User: The target is a bacterial antitoxin.

Target sequence: MRENEIVLDVLQSIRTAAVRILKKMEAIHSPADFDATEENKDSLDVICMQLTGIGEGLKQIDKLTDGRLLDGYPEVDWKGLKGVRDVIAHQYFSISTEAVYDACRKDIPALMAAVEKIIRDKC

Starting minibinder sequence: SKLSKKEKEKIVKKQAKTLVKLGMDKKKAEDILRKGLPSLLFLSVSIYEFISENKVEPSEKEKKELKKVIKAIFKAANQ

Backbone model:
């Protein structure tokens, strides 16, 4: 399989994950909302799983492209998104619903826009 | 935001003291906090990287103080 085909497959998976996050965020209007209901607590778990997958997929894209693809879209916080697994998994200062909320509100829309542009340009 | 650039800088410098107490260089602490205003995830990852790379073992008190840093920057960025 050519590296371009693998990169596009990973980008499609990332786009799907981002869409799922944005859907879950429709009911979340502040960091505190994650704790408001059992449904919202479940949504936080789903969001964290999707964020982790996005971060790992972005690392794979960087490896396959020597970092050259994502560098073309500096408006996205690639460092934050690639490191999100560590923030979620290692609770040195408790899971910060603020950081997850901020990522979902700011970083995921920016990621979505960049991913869609990359996919269009590769078609 | 309702907070001025100068007010945000004051908060950055105040919150940097917590990171410096953990052994972070003052200039680095202020830099990651400034960059944390538009991206709280960047700040969180940067703190984690410092802790991991330097094998810092924060106490429970220090963990609570780090949580307050994250909340203060979130509040400053989203006023």
């Amino acid at each position: 399989m050519r590296e371009n085909e693998i990169v596009l497959d990973v980008l499609q998976s990332i786009r799907t994950a981002a869409v799922r996050i944005l859907k879950k965020m429709e009911a979340i209007h502040s960091p505190a909302d994650f704790d408001a209901t059992e449904e919202n607590k479940d949504s936080l778990d789903v969001i964290c799983m999707q964020l982790t997958g996005i971060g790992e997929g972005l690392k794979q894209i960087d490896k396959l492209t020597d970092g050259r693809l994502l560098d073309g879209y500096p408006e996205v916080d690639w460092k934050g998104l690639k490191g999100v697994r560590d923030v979620i998994a290692h609770q040195y200062f408790s899971i910060s619903t603020e950081a997850v909320y901020d990522a979902c509100r700011k970083d995921i829309p920016a990621l979505m826009a960049a991913v869609e542009k990359i996919i269009r340009d590769k078609c | 935001s309702k907070l001025s650039k100068k007010e945000k800088e004051k908060i950055v410098k105040k919150q940097a003291k917590t990171l410096v107490k953990l052994g972070m260089d003052k200039k680095k602490a202020e830099d990651i906090l400034r960059k944390g205003l538009p991206s709280l995830l960047f700040l969180s990852v940067s703190i984690y990287e410092f802790i991991s790379e330097n094998k810092v073992e924060p106490s429970e008190k220090e963990k609570k103080e780090l949580k307050k840093v994250i909340k203060a920057i979130f509040k400053a960025a989203n006023q």

All structures and binding effects here are computed predictions, not experimental findings.

With the starting binder as the reference, what does the mutation Leu41Ile do?

Model: It ranks about the same, so the reference stays. In binder helix 3, Leu41 lies against target Gly80, Leu81, Val84 and Ala103. Isoleucine keeps all but Leu81, suggesting that a similar hydrophobic side chain can fill this spot.

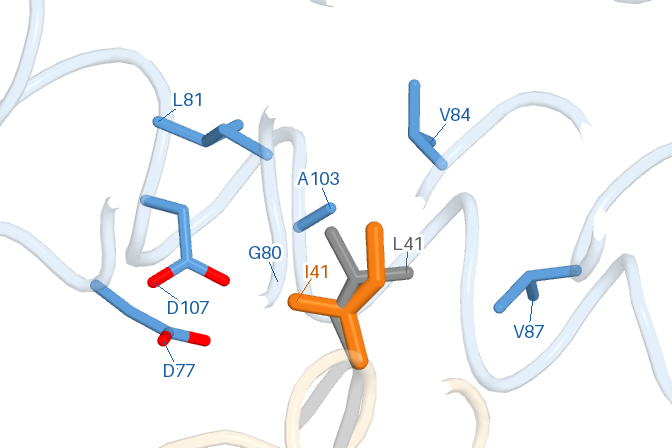
Leu41Ile, with the old side chain gray, the new one orange and target residues blue, including Gly80, Leu81, Val84 and Ala103. Here and below, any dashes link polar atoms that lie close in one sampled model; a bond that most other predictions lack is treated as absent in the text.

User: What about Leu41Asn + Lys63Leu + Lys71Glu?

Model: This design ranks far lower, and no reliable complex is predicted. Polar asparagine may suit Leu41's nonpolar site poorly, while Glu71 could repel target Glu98, which the lysine touches. Neither effect can be separated from replacing Lys63 beside target Tyr92.

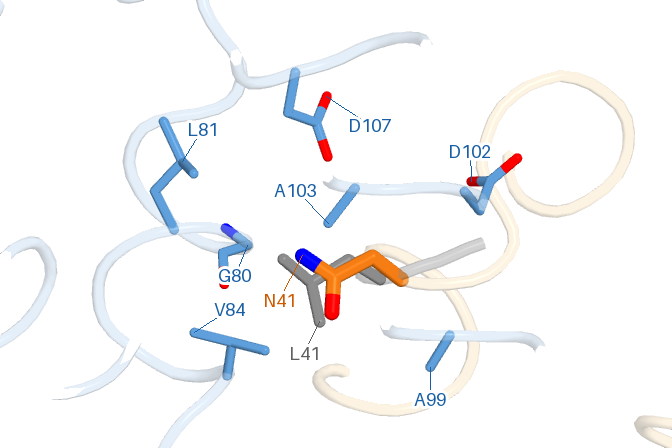
Leu41Asn among target Gly80, Leu81, Val84 and Ala103.

User: And Lys63Ile + Phe74Ile?

Model: Predicted affinity is essentially unchanged. In helix 4, Ile63 still meets target Tyr92, but Ile74 gives up the phenylalanine's contacts with target Pro31, Glu98 and Tyr101. New contacts elsewhere, with target Tyr92, Phe93 and Lys106, may compensate. The reference stays.

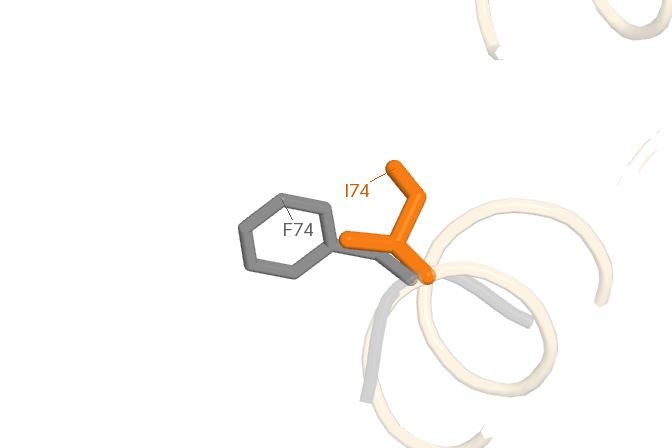
Phe74Ile, with the old binder laid onto the new pose.

User: How does Pro38Asp fare?

Model: It outperforms the reference in silico and replaces it. Pro38, in helix 2, only grazes target Lys106, and aspartate brushes both Lys106 and Asp102. A negative charge near the lysine may help, but such faint contacts don't establish the cause.

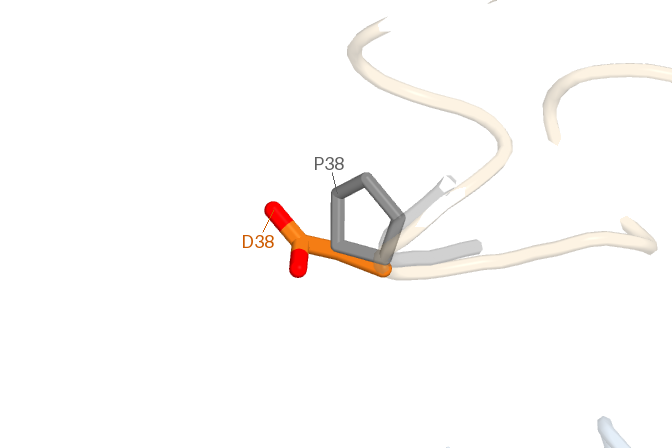
Pro38Asp, with no target residue close enough to draw.

User: What happens with Asp38Trp?

Model: It is expected to reduce affinity sharply. The binder no longer has a dependable placement on the target. Aspartate's light contacts explain little, though a bulky, uncharged ring may fit badly near target Asp102 and Lys106.

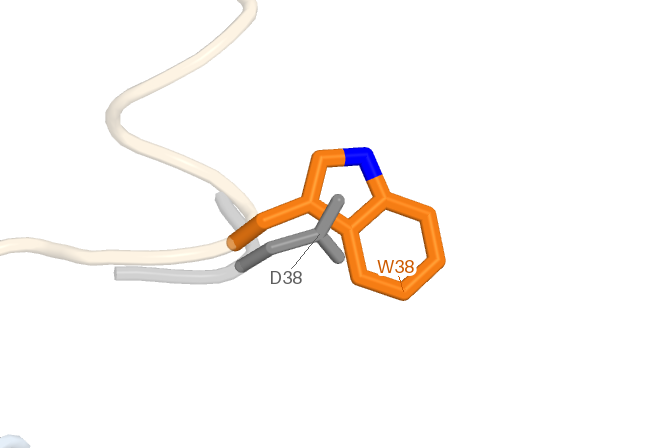
Asp38Trp, with no target residue close enough to draw.

User: What about Lys35His + Val45Tyr?

Model: The pair ranks far higher and becomes the reference. Lys35 in helix 2 has no lasting target contact, whereas histidine hydrogen-bonds to target Asp77. In helix 3, the larger Tyr45 keeps valine's contacts with target Lys79, Gly83 and Val87 and trades Gly80 for Asp86. Either mutation, or both, could supply the gain.

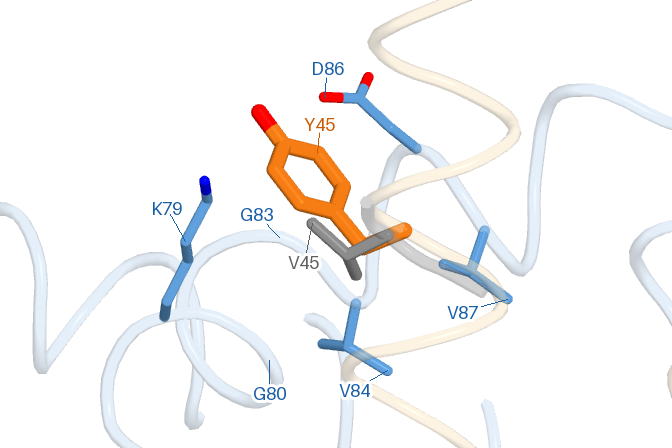
Val45Tyr beside target Lys79, Gly83, Asp86 and Val87.

User: And Lys67Trp + Ile70Val + Lys71Arg?

Model: This design underperforms badly in silico. Arg71 forms a salt bridge with target Glu98, but Trp67 shifts from target Phe93 to Ile95, and the shorter Val70 loses Phe93. Binder Ile47 also leaves Phe93, while Ile51 and Pro58 leave target Tyr92. Uncovering this aromatic loop plausibly outweighs the salt bridge.

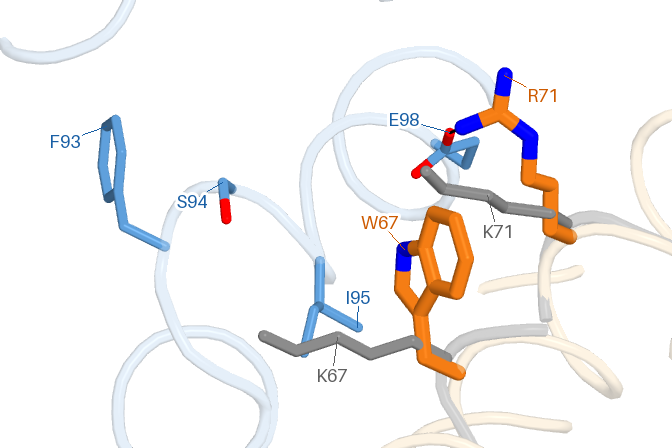
Lys67Trp + Lys71Arg near target Phe93, Ser94, Ile95 and Glu98.

User: How does Ser44Thr + Tyr48Ser compare?

Model: It ranks far lower, with no trustworthy bound arrangement. In the reference, Ser44 touches target Val87, and Tyr48 rests against target Asp86 and His90. Removing that ring from helix 3 may cost packing here, but neither mutation is tested alone.

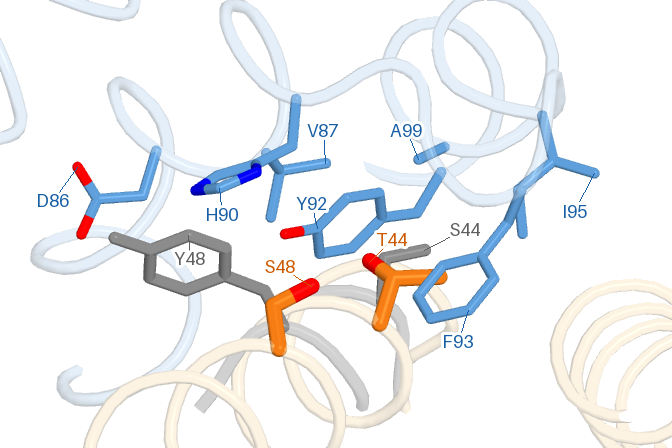
Ser44Thr + Tyr48Ser near target Asp86, Val87 and His90.

User: What does Leu40Ile + Tyr45Gln + Tyr48His do?

Model: It is expected to reduce affinity greatly. Leu40 normally sits against target Glu98, Ala99 and Asp102, while the tyrosines cover target residues from Lys79 to His90. Reshaping so much of helix 3 may spoil the fit, though the new complex is too uncertain to interpret.

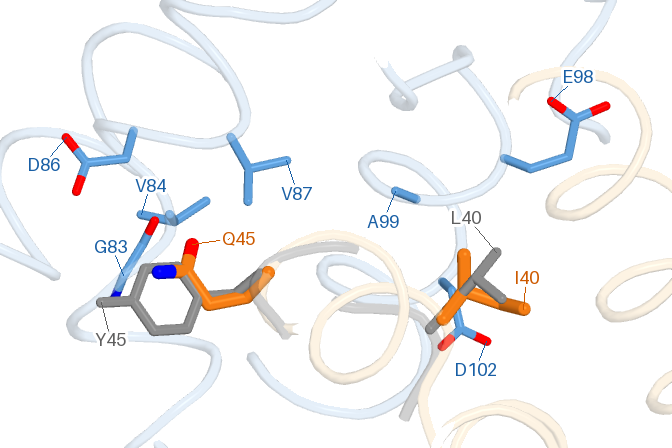
Leu40Ile + Tyr45Gln with target Gly83, Asp86, Val87, Ala99 and Asp102.

User: What about Tyr48Ser + Ile70Glu?

Model: It ranks far below the reference. Ser48 replaces the ring's packing against target Asp86 and His90 with a hydrogen bond to His90. Glu70 exchanges contact with target Phe93 for a hydrogen bond to Ser96, and binder Pro58 loses target Tyr92. In this setting, the polar bonds apparently don't repay the lost packing.

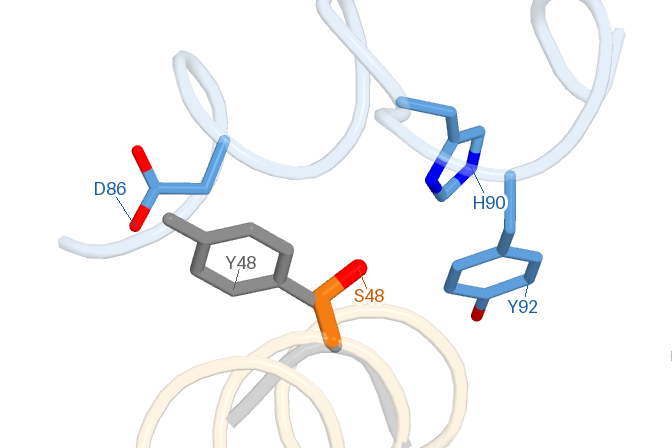
Tyr48Ser beside target Asp86, His90 and Tyr92.

User: And Leu40Gln?

Model: This mutation alone underperforms severely in silico, leaving no credible docking. Leu40 nestles against target Glu98, Ala99 and Asp102, and its backbone hydrogen-bonds to Asp102. Glutamine could make the same backbone bond, so the hydrophobic side chain is probably what matters.

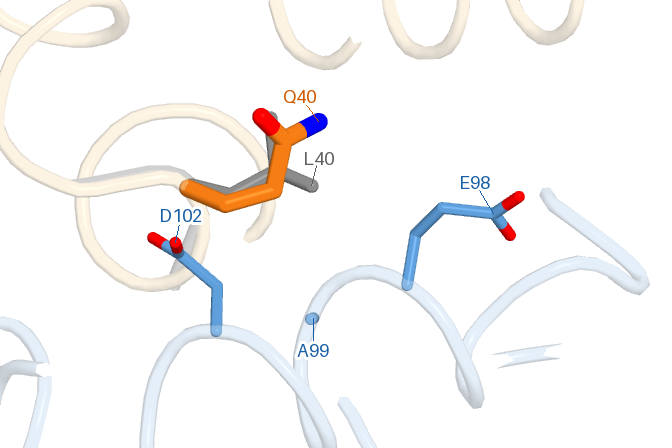
Leu40Gln beside target Glu98, Ala99 and Asp102.

User: How does Glu49Gln + Phe74Ala fare?

Model: It ranks much lower, and its placement is unresolved. Glutamine removes the charge behind Glu49's salt bridge to target Lys79, and alanine removes a ring touching target Pro31, Glu98, Tyr101 and Asp102. The earlier tolerance of Ile74 points toward the salt bridge, but alanine is smaller still and may contribute.

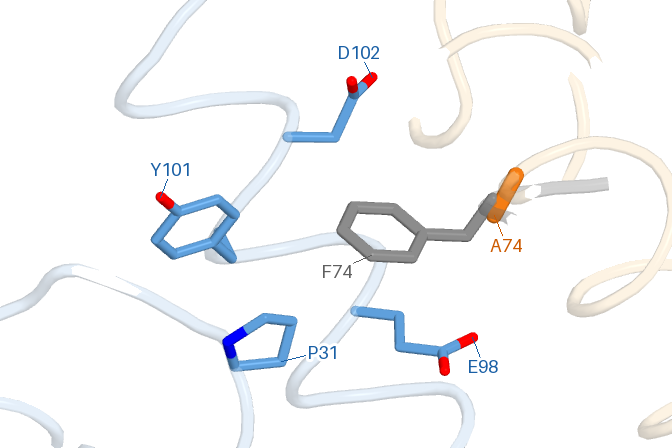
Phe74Ala with target Pro31, Glu98, Tyr101 and Asp102.

User: What about Ser44Gly + Glu49Val + Asn78Thr?

Model: Together they are expected to reduce affinity steeply, and no convincing complex emerges. The charge facing target Lys79 is again missing, and glycine may loosen helix 3 beside target Val87. Binder Asn78 only skims target Asp102 and Lys106, though its part can't be excluded.

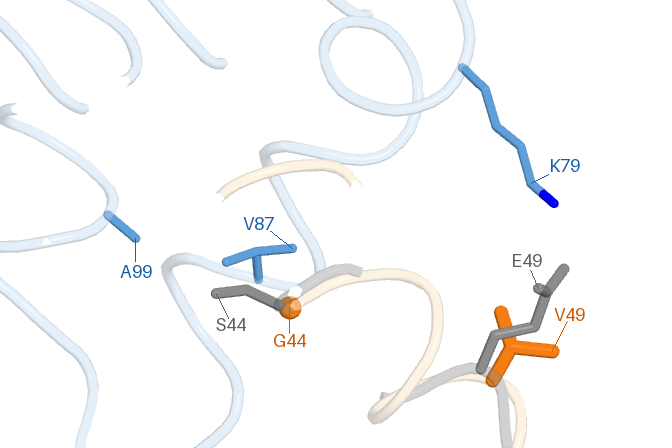
Ser44Gly + Glu49Val near target Lys79, Val87 and Ala99.

User: And Asp38Glu + Phe74Lys?

Model: In silico, it underperforms by a wide margin. Glu38 remains at the fringe near target Lys106, while Lys74 keeps only Glu98 of the ring's target partners. Binder His35 also loses its bond to target Asp77, and Ile51 and Lys71 lose contacts, so the cost may be spread across the interface.

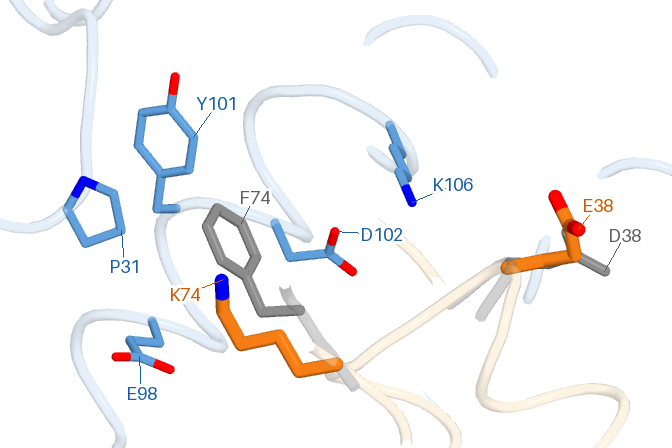
Asp38Glu + Phe74Lys with target Pro31, Glu98, Tyr101 and Lys106.

User: What does Tyr45Leu + Tyr48Ala do?

Model: It ranks far lower. Leu45 still reaches target Lys79, Gly83 and Val87, and Ala48 touches target His90, but both lose target Asp86. Binder His35 and Phe42 also let go of target Asp77. Shrinking both rings may leave helix 3 less well seated.

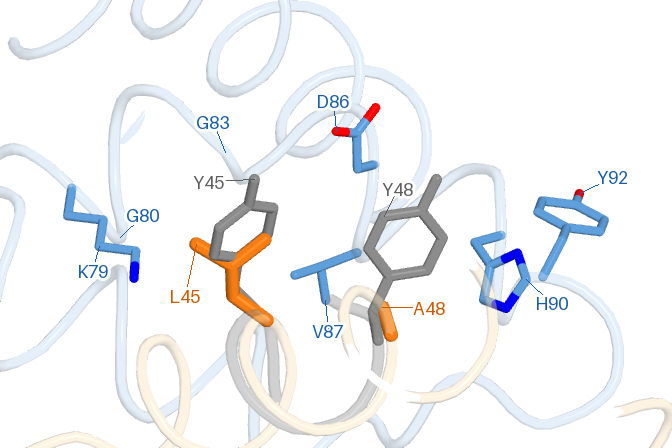
Tyr45Leu + Tyr48Ala along target Lys79, Gly83, Asp86, Val87 and His90.

User: How about Leu41Asp + Tyr45Ile?

Model: This pair is expected to reduce affinity heavily, with no well-defined binding mode. Burying a charge where Leu41 meets target Leu81, Val84 and Ala103 is the likelier problem, since Ile45 resembles the starting valine, but the effects aren't separated.

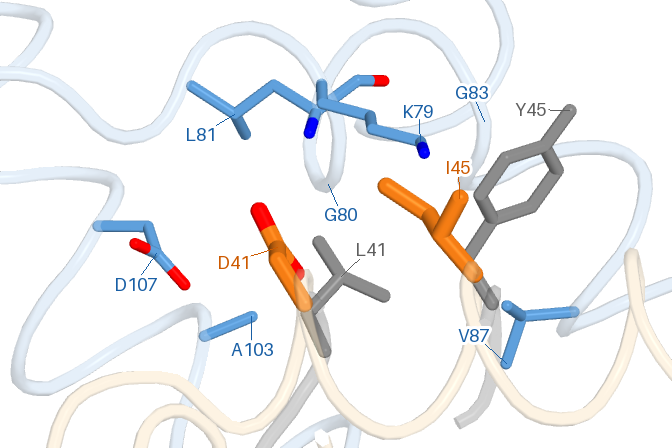
Leu41Asp + Tyr45Ile laid onto the earlier design's pose, with target Lys79, Leu81, Val87 and Ala103.

User: What about Tyr45Val + Ile70Glu?

Model: It ranks higher and becomes the reference. Val45 gives up target Asp86 and regains Gly80, while Glu70 swaps target Phe93 for a hydrogen bond to Ser96. Binder Ser39 now bonds to target Asp107, and Lys67 to the backbone of target Ser94, perhaps offsetting packing lost by binder Leu41 and Ile51. Glu70 also appears in a much lower-ranked design, so the accompanying residues seem to matter.

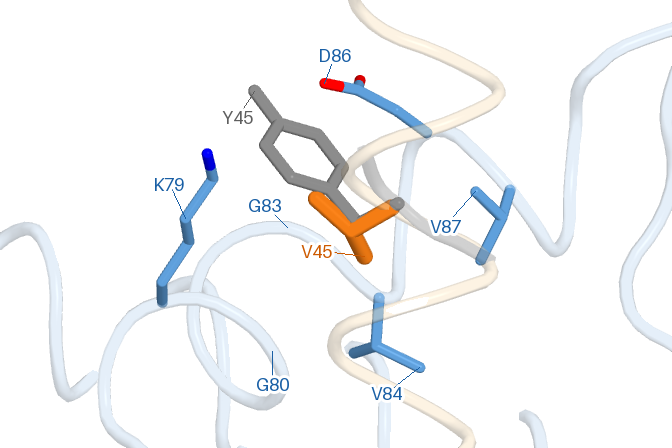
Tyr45Val beside target Lys79, Gly80, Gly83, Asp86 and Val87.

User: And Leu37Phe + Ser44Thr + Tyr48Ser?

Model: It outperforms the reference in silico and is carried forward. Phe37 preserves leucine's backbone hydrogen bond to target Lys106. Where Ser44 makes only glancing contacts, threonine's extra methyl group may help it settle against target Val87, Phe93 and Ile95. Tyr48's packing disappears, but Ser48 and binder Ser52 both hydrogen-bond to target His90, and Ile51 regains target Tyr92. Ser44Thr + Tyr48Ser ranks far lower on the previous reference, so Phe37, Val45 or Glu70 presumably changes how the pair fits.

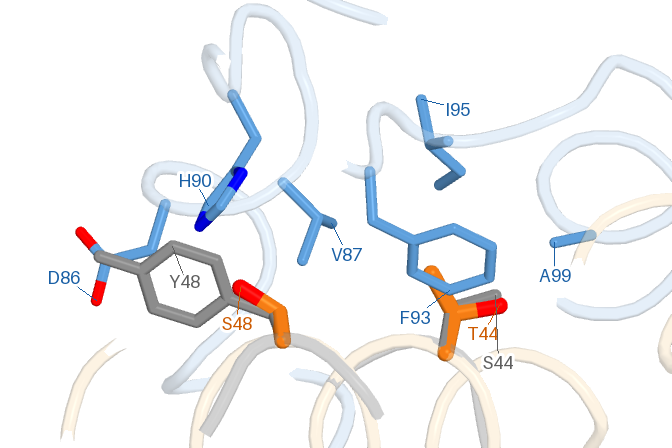
Ser44Thr + Tyr48Ser with target Val87, His90, Phe93 and Ile95.

User: Which design ranks highest overall?

Model: That last one, which ranks far higher than the start and has a confidently predicted interface. It carries Lys35His + Leu37Phe + Pro38Asp + Ser44Thr + Tyr48Ser + Ile70Glu.

Final sequence: SKLSKKEKEKIVKKQAKTLVKLGMDKKKAEDILRHGFDSLLFLTVSISEFISENKVEPSEKEKKELKKVEKAIFKAANQ

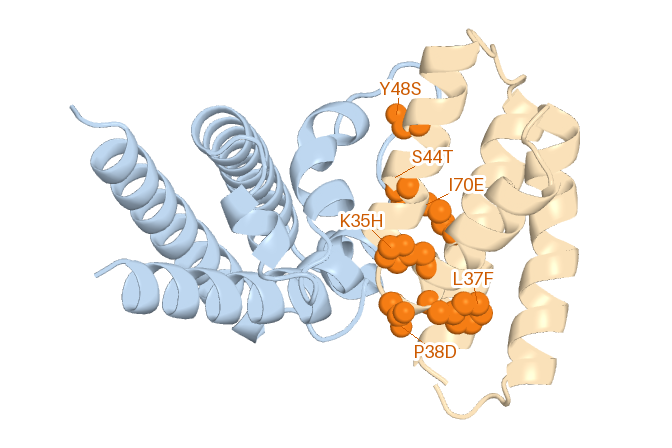
The whole final complex, with the target pale blue, the binder pale orange and side chains that differ from the start as orange spheres.

User: What does this target want from a binder?

Model: The predictions favor hydrophobic anchors on binder helix 3: leucine at 40 against target Ala99, and leucine or isoleucine at 41 against target Val84 and Ala103. They also favor keeping target Tyr92 and Phe93 covered, here by binder residues including Ile47, Ile51, Pro58 and Leu66.

Around that core, the higher-ranked designs pair binder Glu49 with target Lys79, His35 with target Asp77, and Glu70 with target Ser96. Aspartate at binder position 38 is the only gain isolated to one mutation. Positions 44, 45, 48 and 70 are best judged together, with threonine, valine, serine and glutamate favored alongside Phe37.

The predictions argue against polar residues at 40 or 41, tryptophan at 38, losing the charge at 49, and alanine or lysine in place of Phe74, although most of those warnings rest on combined mutations.